A loop phenylalanine, flanked by threonines, marked the site on this target, an HTH AraC/XylS-type domain-containing protein from Bacilli. The binder was an antibody Fv, with heavy (HC) and light (LC) chains each numbered sequentially. All structures and binding changes came from a computational model assessing predicted interfaces, and none was measured.

Target: MSVSAYVTAFRIERACELLKRSELSVKAVSYSVGYHDQLYFSKVFKKATTFTPSEHKALVAKGVPLTGELTK

Starting binder: VH: QVQLKQSGPGLVAPSQSLSITCTVSGFSLTDYAVSWVRQPPGKGLEWLGVINQLGSENYNSALKSRLTISKDNSKSQVFLKMNSLQSEDTARYYCASGYGLRLPMPYWGQGTSVTVSA VL: DVLMTQSPLSLPVSLGDQASISCRSSQSIVVSYGVNSFEWYLQKPGQSPKLLIYKVSDRYSGVPNRFSGSGSGTDFTLKISRVEAEDLGVYYCFQNFLGTLTFGGGTKLEIK

Folding the sequences together gives this model.
Amino acid sequence: MSVSAYVTAFRIERACELLKRSELSVKAVSYSVGYHDQLYFSKVFKKATTFTPSEHKALVAKGVPLTGELTK
Amino acid sequence: QVQLKQSGPGLVAPSQSLSITCTVSGFSLTDYAVSWVRQPPGKGLEWLGVINQLGSENYNSALKSRLTISKDNSKSQVFLKMNSLQSEDTARYYCASGYGLRLPMPYWGQGTSVTVSA
Amino acid sequence: DVLMTQSPLSLPVSLGDQASISCRSSQSIVVSYGVNSFEWYLQKPGQSPKLLIYKVSDRYSGVPNRFSGSGSGTDFTLKISRVEAEDLGVYYCFQNFLGTLTFGGGTKLEIK
């Protein structure tokens, strides 16, 4: 695994956790995980998750499960 | 409760296109992502792609140029289209559904057997 | 892309034996609630695949507790403490790494 791919995985994972917090803006999350260009952050995030950070945040706020808790 | 029912042709001529419909019930396509998976006879599973709750797609990079996944939320239907079929595309094609951003796929269709005859 | 290598390809056992199936990823996987995941599926003869284990170690509803999953990084294992006839079939690991989804090649569990 390349160092870049490992760092990207770690940053996006951390971003997913932070996006659960309703008080944190996408801009704040981007900076917190090391992306100073919010547009670039959104591109990388969408490639990894199929959602933009805003979409991910909105789905989490609606209670969409992130993993297979598989209850509903 | 939750069901995924598949339809589509079983025999396809070489170089033609495959179209399979997956009709879902017991859940909404705005809540569940749907993946497509195929299995050649006697061989393993190969993930083809996914369409998420918002209609965005991700594809197996080796097949991306030939695949289109789309859906109609109001009809509870997800569509797989694959172009330029050859004999190695002979397989059983499944749709499968899961929650959220990471896809455990607890619900599978019955599969559609597709034969590409030379 | 990530390659998933399963071993063994075929695992003949007697009923009651413990079975152990390995899956090795070409990329180190940090599996959590984020963008990466790891699962086990069973396909019994003539059936669609069935989810057994998700999040590395969590059993899906209705899966007997004789199934256990473990692992981290590049190495993941499915264990069956006491194989029963209903456990026959092909086991597939499955992972999501940064939006790339890949099945392993399969391990056929068969009774001697």

Initially, the HC met that phenylalanine, target F51, and the target's tail around L66 and L70, while the LC covered the helix bearing A9 and I12. Each mutant was compared with the template, the best design up to that point.

## Mutant 1: HC L101I

With HC L101I included, the binder was predicted to track the template closely. Leucine had touched target F51, H56 and L66, whereas isoleucine lay against T49 and T50. One greasy side chain apparently substituted for another by finding different partners.

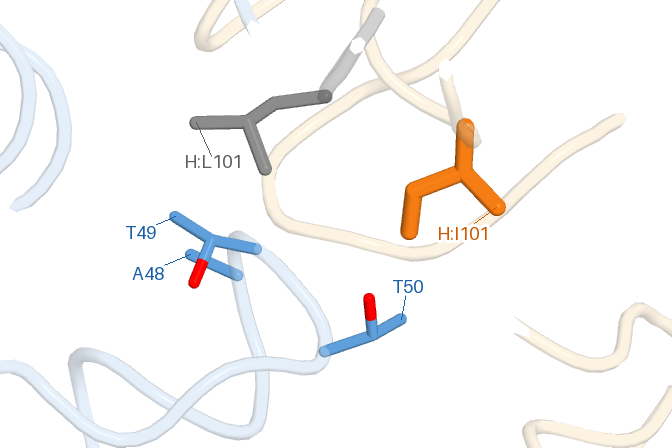
HC L101I near target A48, T49 and T50, with the old side chain gray, the new orange and target residues blue. The close-ups each come from a single predicted structure, whose polar contacts are dashed; the text counts only contacts that most of the models share.

## Mutant 2: HC N52Y, LC S28T+Y60F

HC N52Y with LC S28T+Y60F severely compromised predicted affinity. HC N52 had hydrogen-bonded to target T50 beside F51, while LC S28 and Y60 had touched target M1 and L70. The mutant could not be placed reliably, so crowding by the new tyrosine remained a guess.

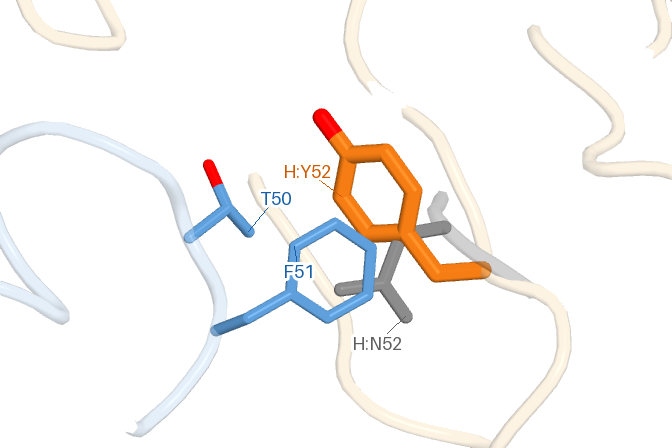
HC N52Y with target T50 and F51.

## Mutant 3: HC P106I, LC V35T+L98N

Carrying HC P106I and LC V35T+L98N, the binder was predicted to be weaker. HC I106 kept target L70, but LC T35 lost target C16, and LC N98 only grazed the helical surface where leucine had met target T8, A9 and A48. Polar groups probably suited this largely nonpolar patch poorly.

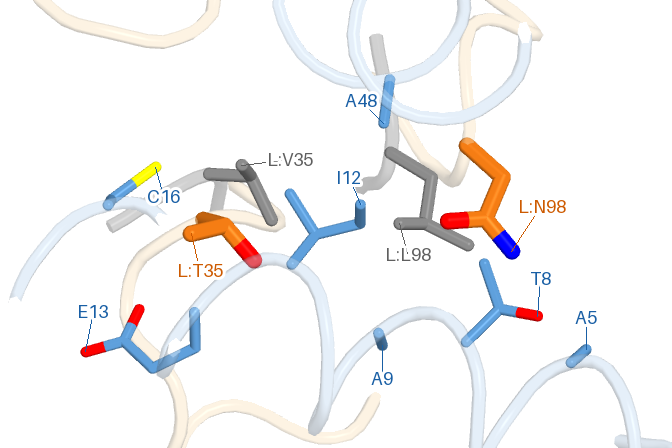
LC V35T+L98N with target T8, A9, I12, C16 and A48.

## Mutant 4: HC E57T+P106D, LC Y54L

For HC E57T+P106D with LC Y54L, predicted binding improved, and this became the template. HC 57, previously without a steady partner, made a backbone hydrogen bond to target K46. HC 106 and LC 54 both left target L70, the former brushing E69 and the latter meeting T67, while HC Y32 took up L70. No single edit could be credited.

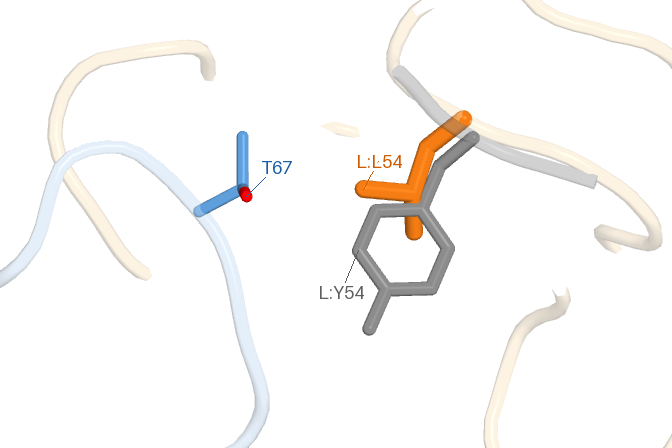
LC Y54L beside target T67, with the old binder overlaid on the new pose.

## Mutant 5: HC N52D+S56E+L103R

With HC N52D+S56E+L103R included, the binder was expected to underperform the template badly. No trustworthy pose emerged. HC N52 and S56 had hydrogen-bonded to target E55, so acids there plausibly repelled it. Arginine also put a charge where HC L103 had covered target T50 and F51.

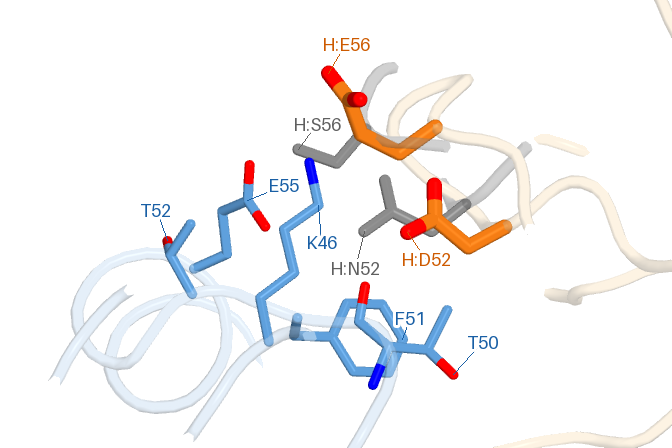
HC N52D+S56E with target T50, F51 and E55.

## Mutant 6: HC L54I, LC Y33H+G99E

HC L54I with LC Y33H+G99E reduced predicted affinity. HC I54 added contact with target F51, and LC 33 stayed marginal. LC E99 rested against target A48, T49 and T50 but lacked glycine's backbone hydrogen bond to A48, a possible cause of the decline.

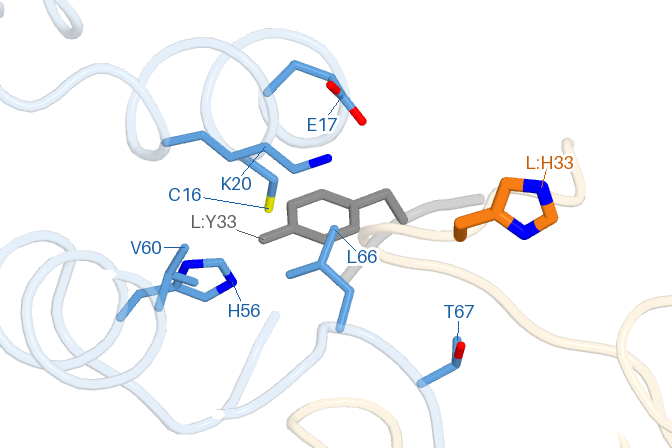
LC Y33H near target E17, L66 and T67.

## Mutant 7: LC L54Y+S61M+L98E

Carrying LC L54Y+S61M+L98E, the binder was predicted to be far weaker. LC Y54 returned to target G68 and L70, and LC M61 replaced a hydrogen bond to target K72 with simple contact. LC E98 kept target A5 but lost T8 and A9, where a charge was probably unwelcome.

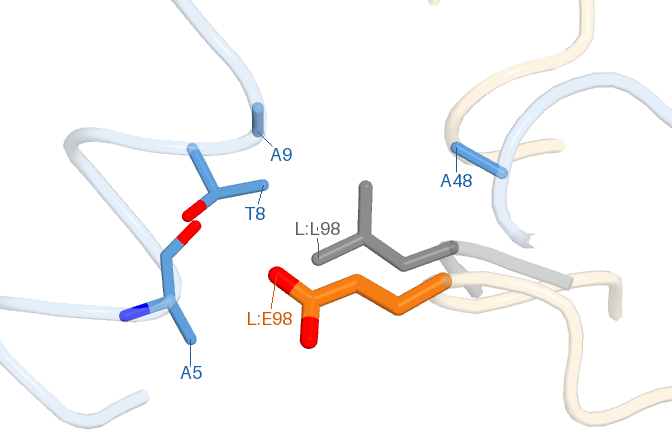
LC L98E with target A5, T8, A9 and A48.

## Mutant 8: LC L54Y

For LC L54Y alone, predicted binding was essentially unchanged. Tyrosine exchanged target T67 for L70, also hydrogen-bonding to its backbone, while HC Y32 lost L70. This pointed to the HC edits for mutant 4's gain, and to S61M or L98E for mutant 7's loss. The template kept leucine.

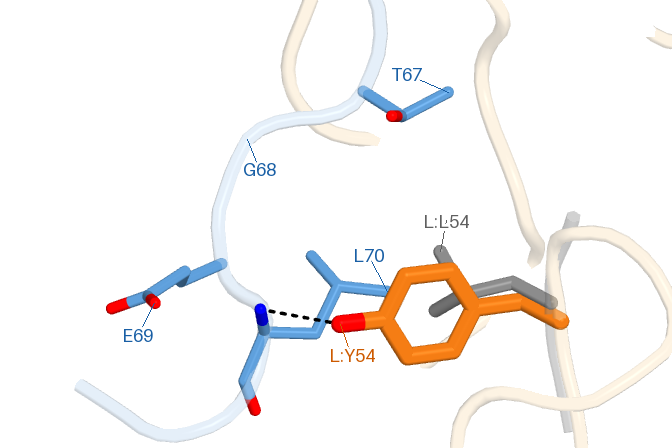
LC L54Y along target T67 to L70.

## Mutant 9: HC Y99I

With HC Y99I included, the binder was expected to underperform the template. Tyrosine had spanned target P65, G68, E69 and L70, but isoleucine reached only the last two. A broad ring seemed better suited to this extended tail.

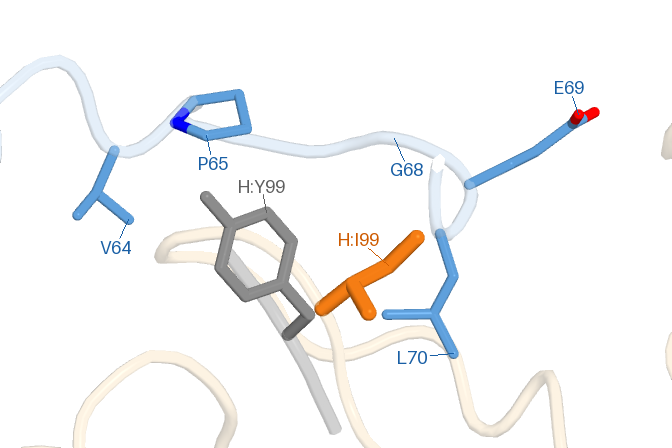
HC Y99I with target P65, G68, E69 and L70.

## Mutant 10: HC N52H, LC L54Y+D58N

HC N52H with LC L54Y+D58N sharply lowered predicted affinity. HC H52 still engaged target T50 and F51, but lost the hydrogen bond to E55, and the pose shifted. Since LC L54Y had been neutral and LC 58 had no steady partner before or after, histidine was the likeliest cause.

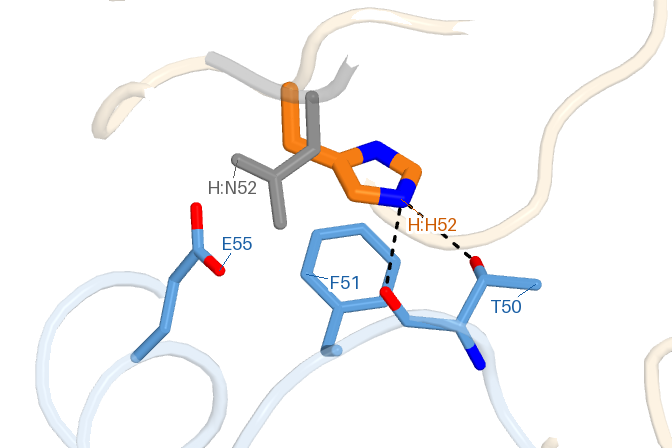
HC N52H with target T50, F51 and E55.

## Mutant 11: LC G99K

Carrying LC G99K, the binder was predicted to be much weaker. The backbone hydrogen bond to target A48 disappeared, lysine only skimmed target K47, and the binder moved. Glutamate had lost the same bond, suggesting that this close approach depended on glycine's small size or flexibility, whichever charge replaced it.

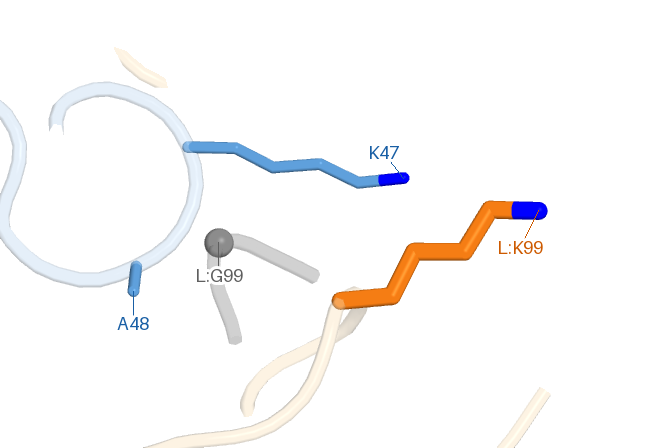
LC G99K near target K47 and A48.

## Mutant 12: LC I29V

For LC I29V, predicted binding stayed about the same. Isoleucine had scarcely reached target M1, and valine had no lasting contact, so there was apparently little to lose.

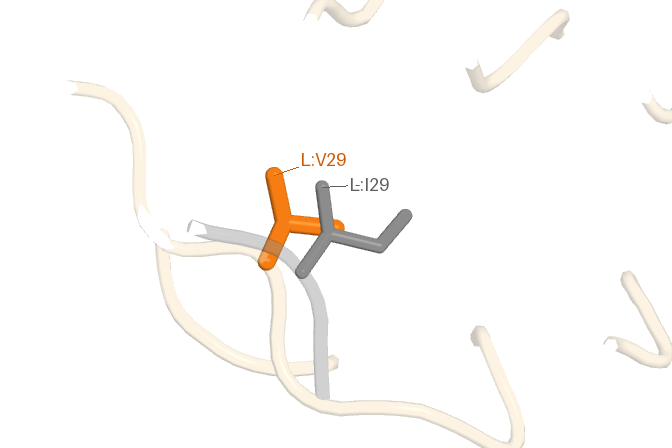
LC I29V, with no target residue close enough to draw.

## Mutant 13: HC L54F

With HC L54F included, the binder was predicted to outbind the template, and it became the new one. Phenylalanine kept leucine's contacts with target E55 and L59 and added F51, while HC D106 gained a hydrogen bond to the target L70 backbone. The larger aromatic face probably covered the hydrophobic surface between F51 and L59 more fully.

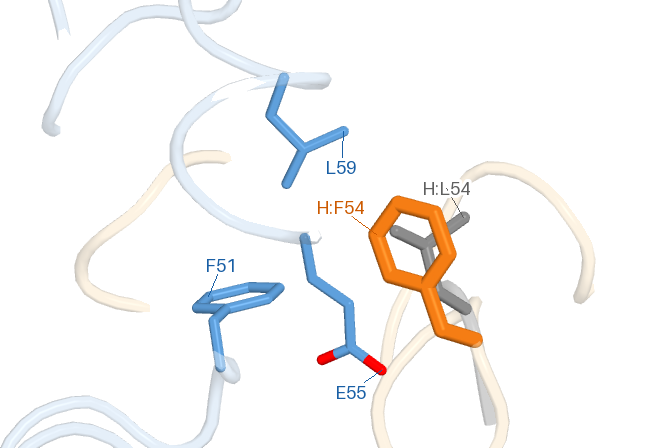
HC L54F with target F51, E55 and L59.

## Mutant 14: LC L98I

LC L98I severely compromised predicted affinity. Isoleucine kept target A9 but traded T8 for A48, and LC V35 lost target I12. These modest changes hardly explained so large a drop, though branching nearer the backbone may have spoiled the fit. Hydrophobicity alone appeared insufficient here.

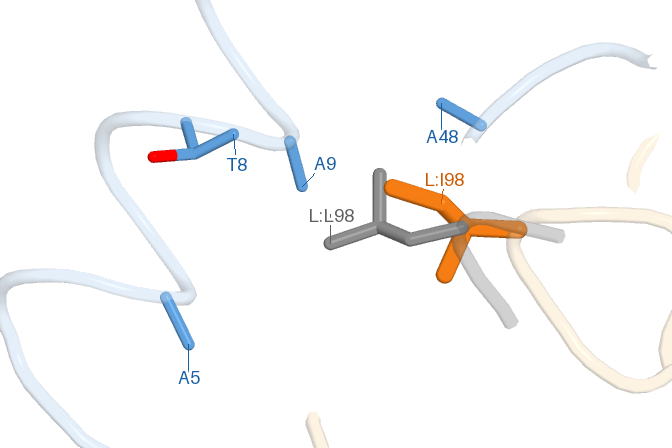
LC L98I with target A5, T8, A9 and A48.

## Mutant 15: LC G34L

Carrying LC G34L, the binder was predicted to be no different from the template. Glycine had hardly met target E13, whereas leucine reached E13, C16 and L66. LC K55 lost target T67, but the contacts did not clearly explain why the added surface brought no benefit.

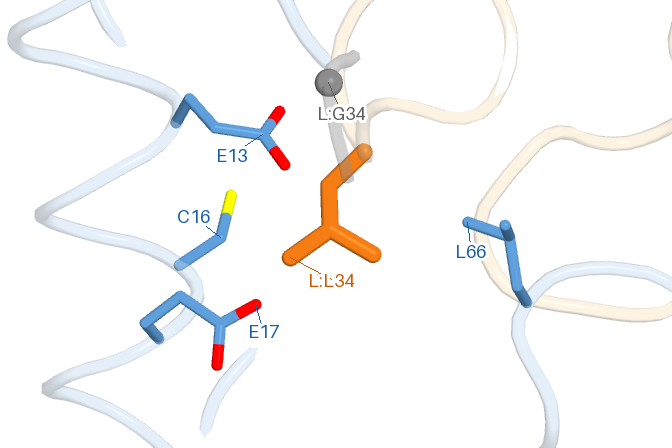
LC G34L with target E13, C16 and L66.

## Mutant 16: HC F54Q

For HC F54Q, predicted binding deteriorated. Glutamine kept target E55 but lost F51 and L59, supporting the inference that this spot rewarded a large nonpolar side chain.

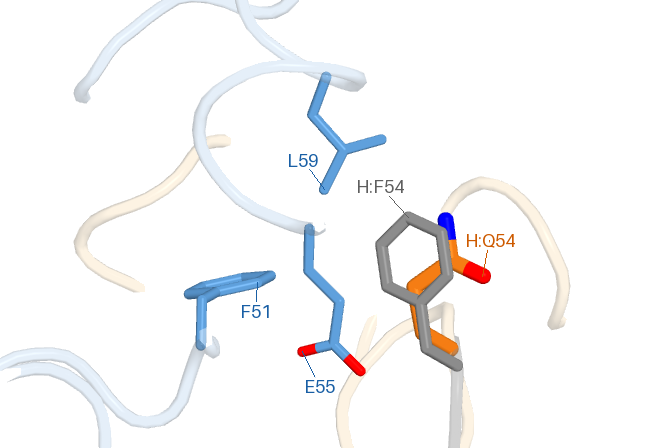
HC F54Q with target F51, E55 and L59.

## The overall best design

Mutant 13 was the best, carrying HC L54F+E57T+P106D and LC Y54L. Its interface was modelled confidently, and its predicted binding was far better than the starting binder's.

Final binder: VH: QVQLKQSGPGLVAPSQSLSITCTVSGFSLTDYAVSWVRQPPGKGLEWLGVINQFGSTNYNSALKSRLTISKDNSKSQVFLKMNSLQSEDTARYYCASGYGLRLPMDYWGQGTSVTVSA VL: DVLMTQSPLSLPVSLGDQASISCRSSQSIVVSYGVNSFEWYLQKPGQSPKLLILKVSDRYSGVPNRFSGSGSGTDFTLKISRVEAEDLGVYYCFQNFLGTLTFGGGTKLEIK

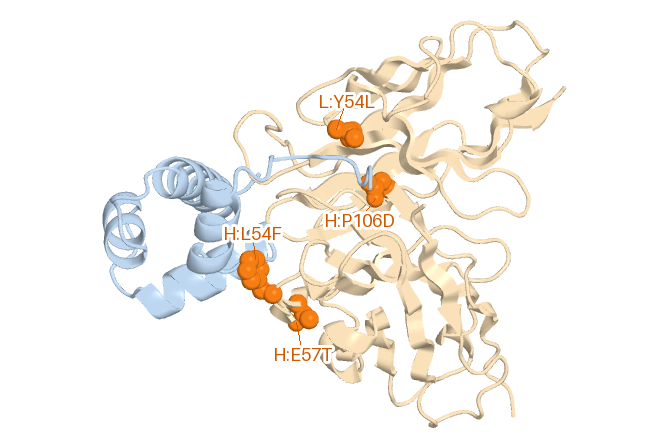
The whole final complex, target pale blue and binder pale orange, with side chains that differ from the start as orange spheres.

## What the target wanted

Around target F51, E55 and L59, the predictions favored an aromatic ring at HC 54 and small, neutral hydrogen-bonding residues at HC N52 and S56. Bulkier or acidic replacements for N52 accompanied large losses, though always alongside other edits.

Along the target's tail, they favored tyrosine at HC 99, with HC L101 and R102 supplying backbone hydrogen bonds to target L66. HC T57 and D106 were supported only in combination. HC 101 accepted isoleucine and LC 54 accepted leucine or tyrosine, while LC 29 and 34 tolerated the edits tried.

Against target T8 and A9, the predictions favored leucine specifically at LC 98, followed by glycine at LC 99 for backbone pairing with target A48. The changes to avoid were charged side chains at LC 99, polar or β-branched ones at LC 98, and loss of the ring at HC 54 or HC 99.